The binder covers a largely acidic surface of a DUF695 domain-containing protein from Pseudomonadota. The site centres on a helix near the C terminus and the loop leading into it, with neighbouring strands adding aromatic and charged side chains.

Target sequence: MTTRAEALGRIVRTWKDEQRILWSYVPELPSQPARDATPWLTILRWEYDGSAHEGMPTAEANQHMLMLEAALGKIERPEFCVEAYRRIGAGIREFYFYIADRDKFLDEFNNCLAEDPRYPITLKFYKDEEWSELRDLISDFKDVT

Starting antibody Fv: VH: QVQLQESGPGLVKPSETLSLTCTVSGFSDDDANWHWVRQAPGKGLEWLGVITRRRPTHYNTPFTSRLTISVDTSKNQFSLKLSSVTAADTAVYYCARQDIPHTVHWGQGTLVTVSS VL: EIVLTQSPDFQSVTPKEKVTITCRASQSVERMLHWYQQKPDQSPKLLIKHASQLMSGIPSRFSGSGSGTDFTLTINSLEAEDAATYYCQQTLERPYTFGQGTKLEIK

All structures here are computed, and every outcome rests on a prediction of the interface rather than a measurement. Residues are numbered sequentially along each chain, not by an antibody scheme, and binder residues are labelled heavy or light.

At the start, heavy Arg54, heavy Arg55, light Arg31 and light Arg94 form salt bridges with target carboxylates. Heavy Ile100 and Pro101 lie against target Tyr126, while light Met32 rests on target Ser132 and Arg135.

## Round 1: heavy A32P and light T91V

Heavy A32P in CDR-H1 and light T91V in CDR-L3 together have a positive predicted effect, and the variant becomes the running best. Neither position holds a steady contact with the target before or after. The difference appears in CDR-H3, where heavy His102 now sits against target Ser132 and Asp136 and hydrogen bonds to the latter. Proline restricts the backbone and valine replaces a hydroxyl with a methyl, so the pair may help position the loops, though neither mutation can be credited alone.

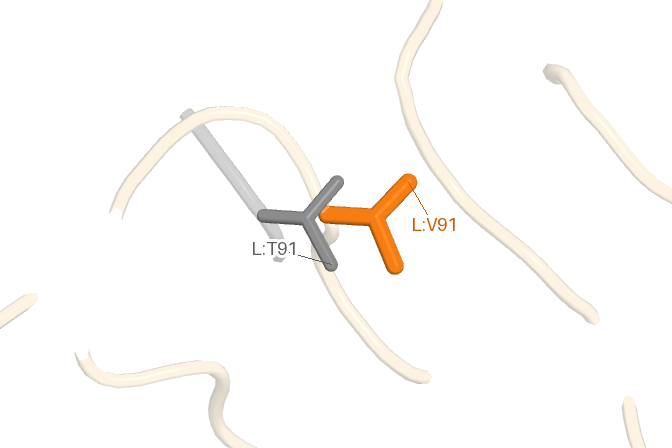
Light T91V, with no target residue near enough to draw; close-ups show the old side chain in gray, the new one in orange and any target residues in blue. The close-ups each come from a single predicted structure, whose polar contacts are dashed; the text goes by what most predictions agree on, which may be fewer bonds.

## Round 2: light R31K and M32D

The predicted effect of light R31K with light M32D, neighbours in CDR-L1, is negative, and both are dropped. Light Lys31 still touches target Glu130 but lacks the salt bridge that arginine makes. Light Met32 spans target Glu130, Ser132 and Arg135, whereas aspartate reaches only Arg135, with which it forms a salt bridge. Heavy His102 also loses its packing against target Asp136. The new charge pair apparently does not repay these losses.

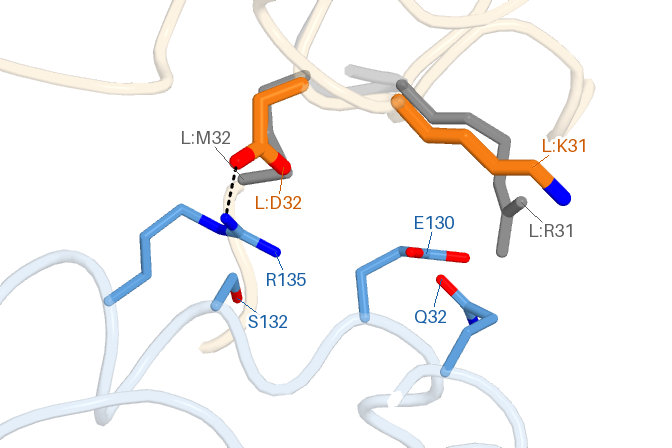
Light R31K and M32D with target Gln32, Glu130, Ser132 and Arg135.

## Round 3: light M32Q and H50K

Pairing light M32Q with light H50K in CDR-L2 gives a negative predicted effect, so the running best stands. Of methionine's three partners, light Gln32 keeps only target Glu130. Light Lys50 trades histidine's contact with that glutamate for a hydrogen bond to target Ser132.

Elsewhere, heavy Arg55 comes off target Trp23 and Phe141, and light Glu30 sits near the like charge of target Glu130, although heavy Pro101 and light Leu92 gain some packing. Poorer coverage of the helix is a plausible cause, but the two mutations cannot be separated.

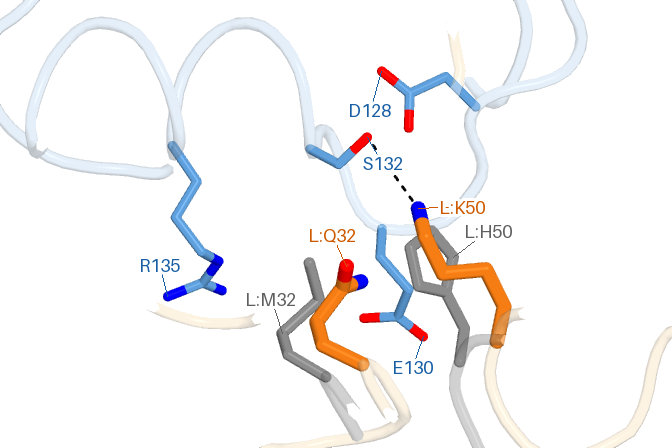
Light M32Q and H50K with target Asp128, Glu130, Ser132 and Arg135.

## Round 4: light R31K

On its own, light R31K is predicted to be neutral and is not kept. Lysine again stays against target Glu130 without the salt bridge, and heavy Pro101 picks up contact with target Tyr126. That salt bridge therefore seems dispensable, which points to light M32D as the likelier source of the loss in round 2.

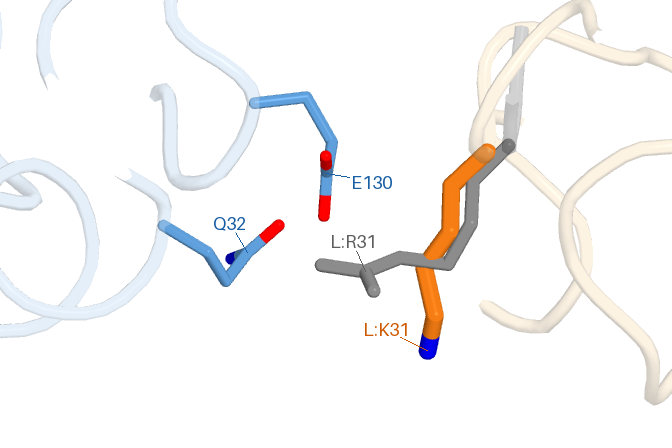
Light R31K beside target Gln32 and Glu130.

## Round 5: heavy H102Q

Heavy H102Q in CDR-H3 leaves the prediction about where it was, and histidine stays. Glutamine preserves the contact with target Ser132 and the hydrogen bond to target Asp136, giving up only the packing against that aspartate. An amide can donate a hydrogen bond much as an imidazole does, which may explain the tolerance.

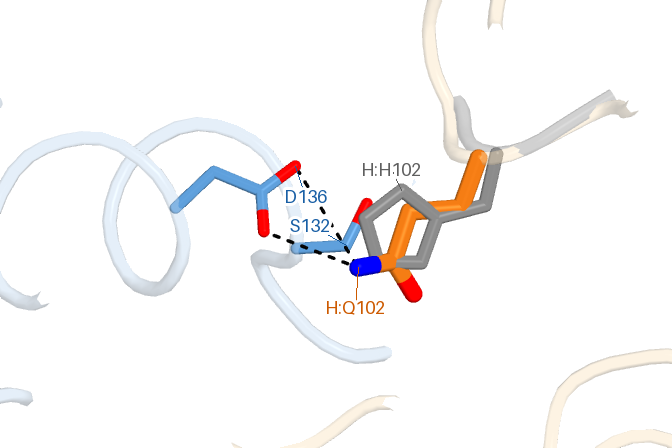
Heavy H102Q with target Ser132 and Asp136.

## Round 6: heavy W34R

With heavy W34R in CDR-H1, the predicted effect is positive, and the mutation joins the running best. Neither tryptophan nor arginine touches the target consistently. Heavy Asp29 gains a backbone hydrogen bond with target Arg45, while heavy Arg55 leaves target Phe141. These shifts do not clearly explain the gain. An extra positive charge may suit the acidic surface from a distance, or removing the bulky ring may let nearby loops settle differently.

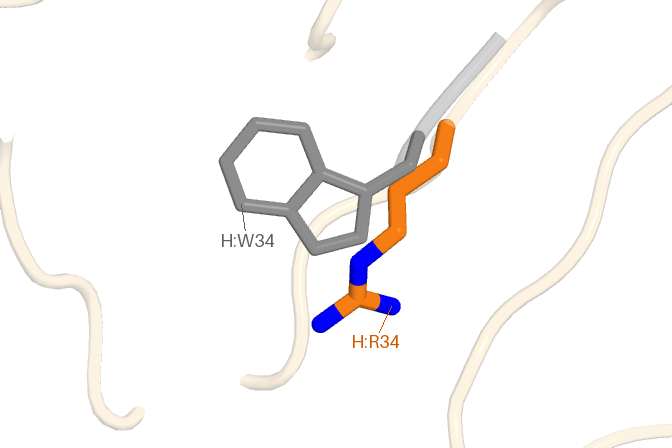
Heavy W34R, with no target residue close enough to be shown.

## Round 7: heavy P56V and H58F

Two CDR-H2 mutations, heavy P56V and H58F, have a positive predicted effect and are both carried forward. Heavy Pro56 lies on target Phe141, whereas valine lies on target Asp140. Heavy Phe58 keeps histidine's packing against Asp140 but cannot make its hydrogen bond to the target backbone.

Heavy Thr52 now also touches and hydrogen bonds to target Asp140, and heavy Asp31 pairs with target Lys16. In exchange, heavy Asp30 loses a salt bridge to target Lys124, and backbone hydrogen bonds with target Arg45 and Lys16 disappear. The benefit may come from a closer fit around Asp140, and it belongs to the pair jointly.

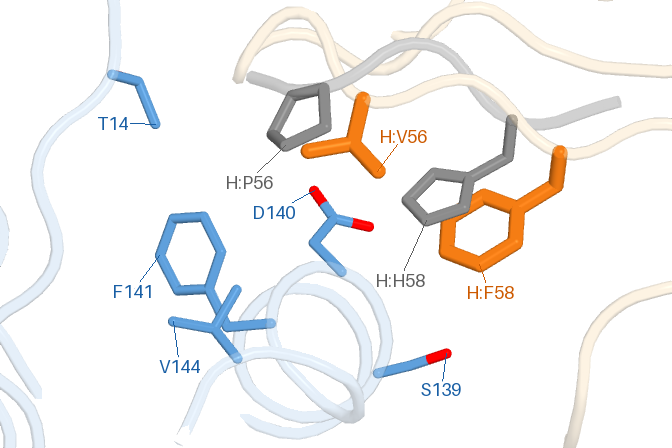
Heavy P56V and H58F with target Thr14, Ser139, Asp140, Phe141 and Val144.

## Round 8: heavy N33R and light M32E

For heavy N33R in CDR-H1 combined with light M32E, the predicted effect is strongly negative, and neither is retained. Heavy Asn33 only grazes target Asp136, while arginine forms salt bridges to both Asp136 and Asp140. Light Glu32 hydrogen bonds to target Ser132, but it loses all of methionine's packing and places a carboxylate next to target Glu130.

Heavy Arg54 also shifts away from target Trp23, and the heavy Thr52 hydrogen bond and heavy Asp31 salt bridge from round 7 vanish. Charge repulsion on the light side and crowding by the new arginine could each contribute. Added salt bridges do not guarantee a better predicted interface.

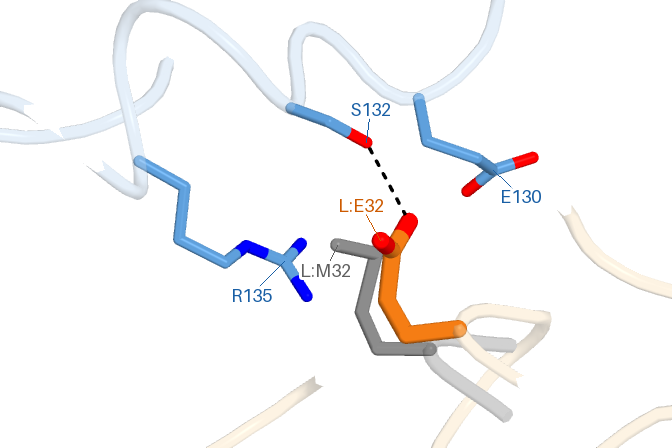
Light M32E with target Glu130, Ser132 and Arg135.

## Round 9: heavy F58L and light L92E

Heavy F58L plus light L92E in CDR-L3 has a negative predicted effect, leaving the running best unchanged. Leucine hardly reaches target Asp140, where the phenylalanine ring makes steady contact. Light Glu92 turns a glancing contact with target Arg135 into a salt bridge. However, hydrogen bonds are lost from heavy Gln98 to target Asp136 and from light Arg94 to target Ser139. The looser fit along the helix seems to outweigh the new charge pair.

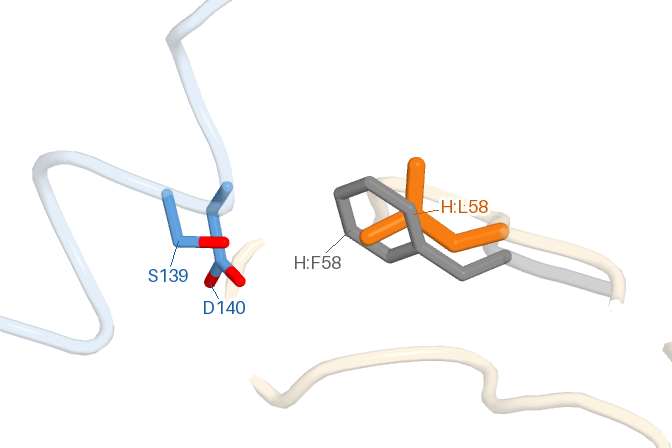
Heavy F58L next to target Ser139 and Asp140.

## Round 10: heavy H102S and light Q53V

The prediction is essentially unchanged by heavy H102S with light Q53V in CDR-L2, so the pair is set aside. Heavy Ser102 hydrogen bonds to target Ser132 but gives up histidine's packing and its bond to target Asp136. Light Val53 loses a marginal contact with target Glu129, and light Met32 slips off target Ser132. The histidine contacts that appear in round 1 thus look replaceable in this background.

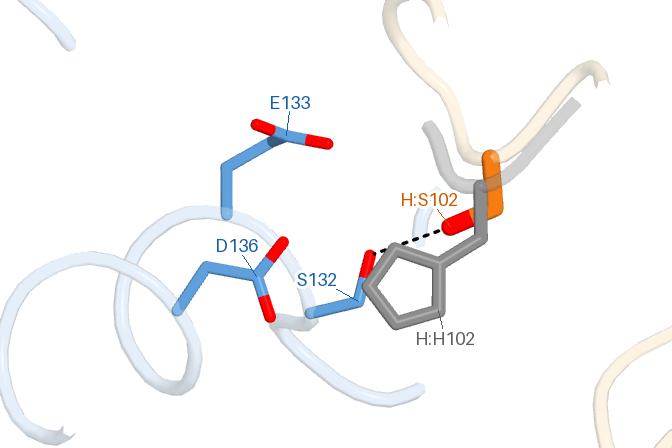
Heavy H102S with target Ser132, Glu133 and Asp136.

## Round 11: light E30W and Y96N

Light E30W in CDR-L1 and light Y96N in CDR-L3 have a neutral predicted effect and are not adopted. Light Glu30 forms salt bridges with target Arg35 and Arg135, which tryptophan merely brushes. Light Asn96 loses tyrosine's faint contact with target Asp136, and heavy Val56 comes away from target Asp140. The contacts do not explain why this costs so little, although salt bridges open to water often contribute little net energy.

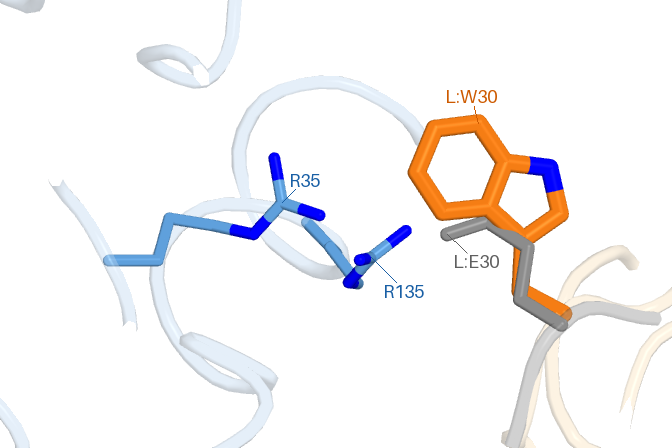
Light E30W with target Arg35 and Arg135.

## Round 12: heavy R54K

The predicted effect of heavy R54K in CDR-H2 is negative, so arginine remains. Heavy Arg54 lies against target Trp23, Leu137 and Phe141 while forming a salt bridge to target Asp140. Lysine keeps all these partners and adds packing against Asp140, and the only contact lost is between heavy Val56 and that aspartate. Since the charge is the same, shape is the likely difference: a flat guanidinium group may fit this partly aromatic patch better than a compact amine.

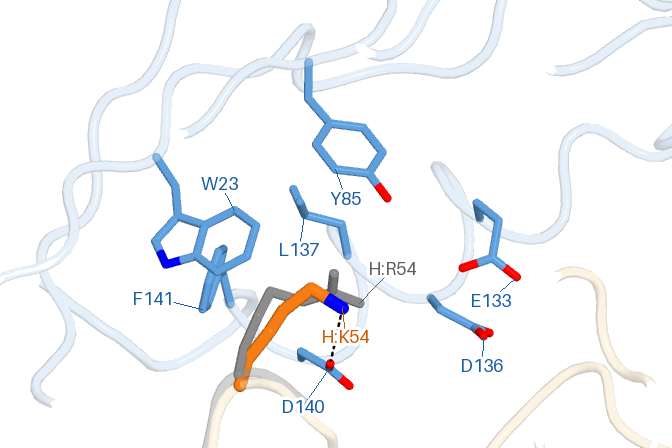
Heavy R54K among target Trp23, Tyr85, Glu133, Asp136, Leu137, Asp140 and Phe141.

## Round 13: light R31K and M55V

Combining light R31K with light M55V in CDR-L2 produces no clear predicted effect, and the running best holds. As in round 4, lysine touches target Glu130 without a salt bridge. Light position 55 has no lasting target contact as either methionine or valine, consistent with its tolerance of the swap.

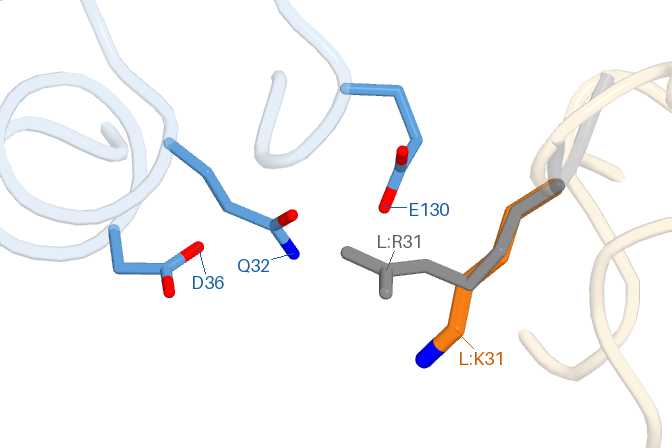
Light R31K with target Gln32, Asp36 and Glu130.

## Round 14: light L92D

Light L92D comes out neutral in the prediction and is not carried forward. Leucine and aspartate both only skim target Arg135, and the shorter acid does not form the salt bridge that glutamate makes in round 9. This hints that heavy F58L drives that round's loss, but aspartate is an imperfect stand-in for glutamate.

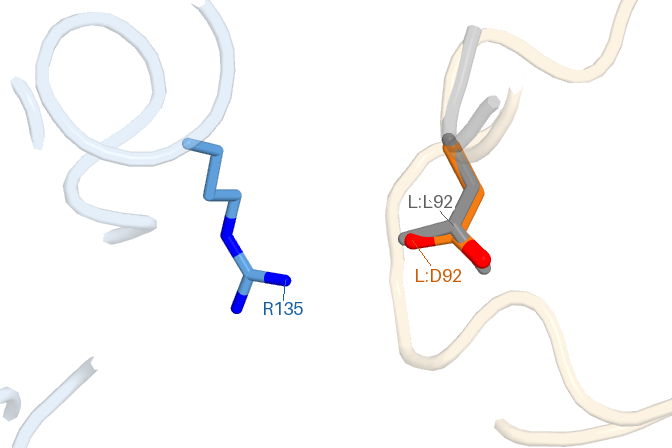
Light L92D beside target Arg135.

## The final design

The overall best is the design from round 7, carrying heavy A32P, W34R, P56V and H58F with light T91V. Relative to the start, the combined predicted effect is strongly positive, and the interface is modelled with confidence.

Final sequence: VH: QVQLQESGPGLVKPSETLSLTCTVSGFSDDDPNRHWVRQAPGKGLEWLGVITRRRVTFYNTPFTSRLTISVDTSKNQFSLKLSSVTAADTAVYYCARQDIPHTVHWGQGTLVTVSS VL: EIVLTQSPDFQSVTPKEKVTITCRASQSVERMLHWYQQKPDQSPKLLIKHASQLMSGIPSRFSGSGSGTDFTLTINSLEAEDAATYYCQQVLERPYTFGQGTKLEIK

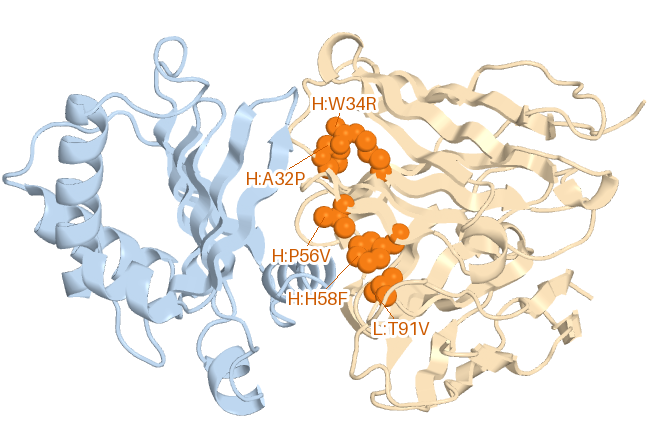
The whole final complex, with the target in pale blue, the binder in pale orange and the side chains that differ from the start as orange spheres.

## What this target wants

The predictions favor a binder that surrounds target Asp140 with both packing and polar partners. Heavy Val56 and Phe58 supply nonpolar surface, heavy Thr52 a hydrogen bond, and heavy Arg54 and light Arg94 the countercharge. At heavy position 54, which also covers target Trp23, Leu137 and Phe141, arginine is preferred to lysine.

Toward the other end of the helix, the favored design keeps heavy Gln98 bonded to target Asp136 and heavy Ile100 and Pro101 against target Tyr126, though none of these is varied here. Light position 32 appears to need a long, nonpolar side chain such as methionine across target Glu130, Ser132 and Arg135. Away from direct contact, the predictions favor heavy Arg34 and the pairing of heavy Pro32 with light Val91.

Heavy position 102 accepts histidine, glutamine or serine, and the salt bridges from light positions 30 and 31 look optional. The changes to avoid are acidic or amide side chains at light position 32, lysine at heavy position 54 and, less certainly, arginine at heavy position 33 or loss of the ring at heavy position 58. Across these variants, preserving the fit along the helix is predicted to serve binding better than adding salt bridges at its expense.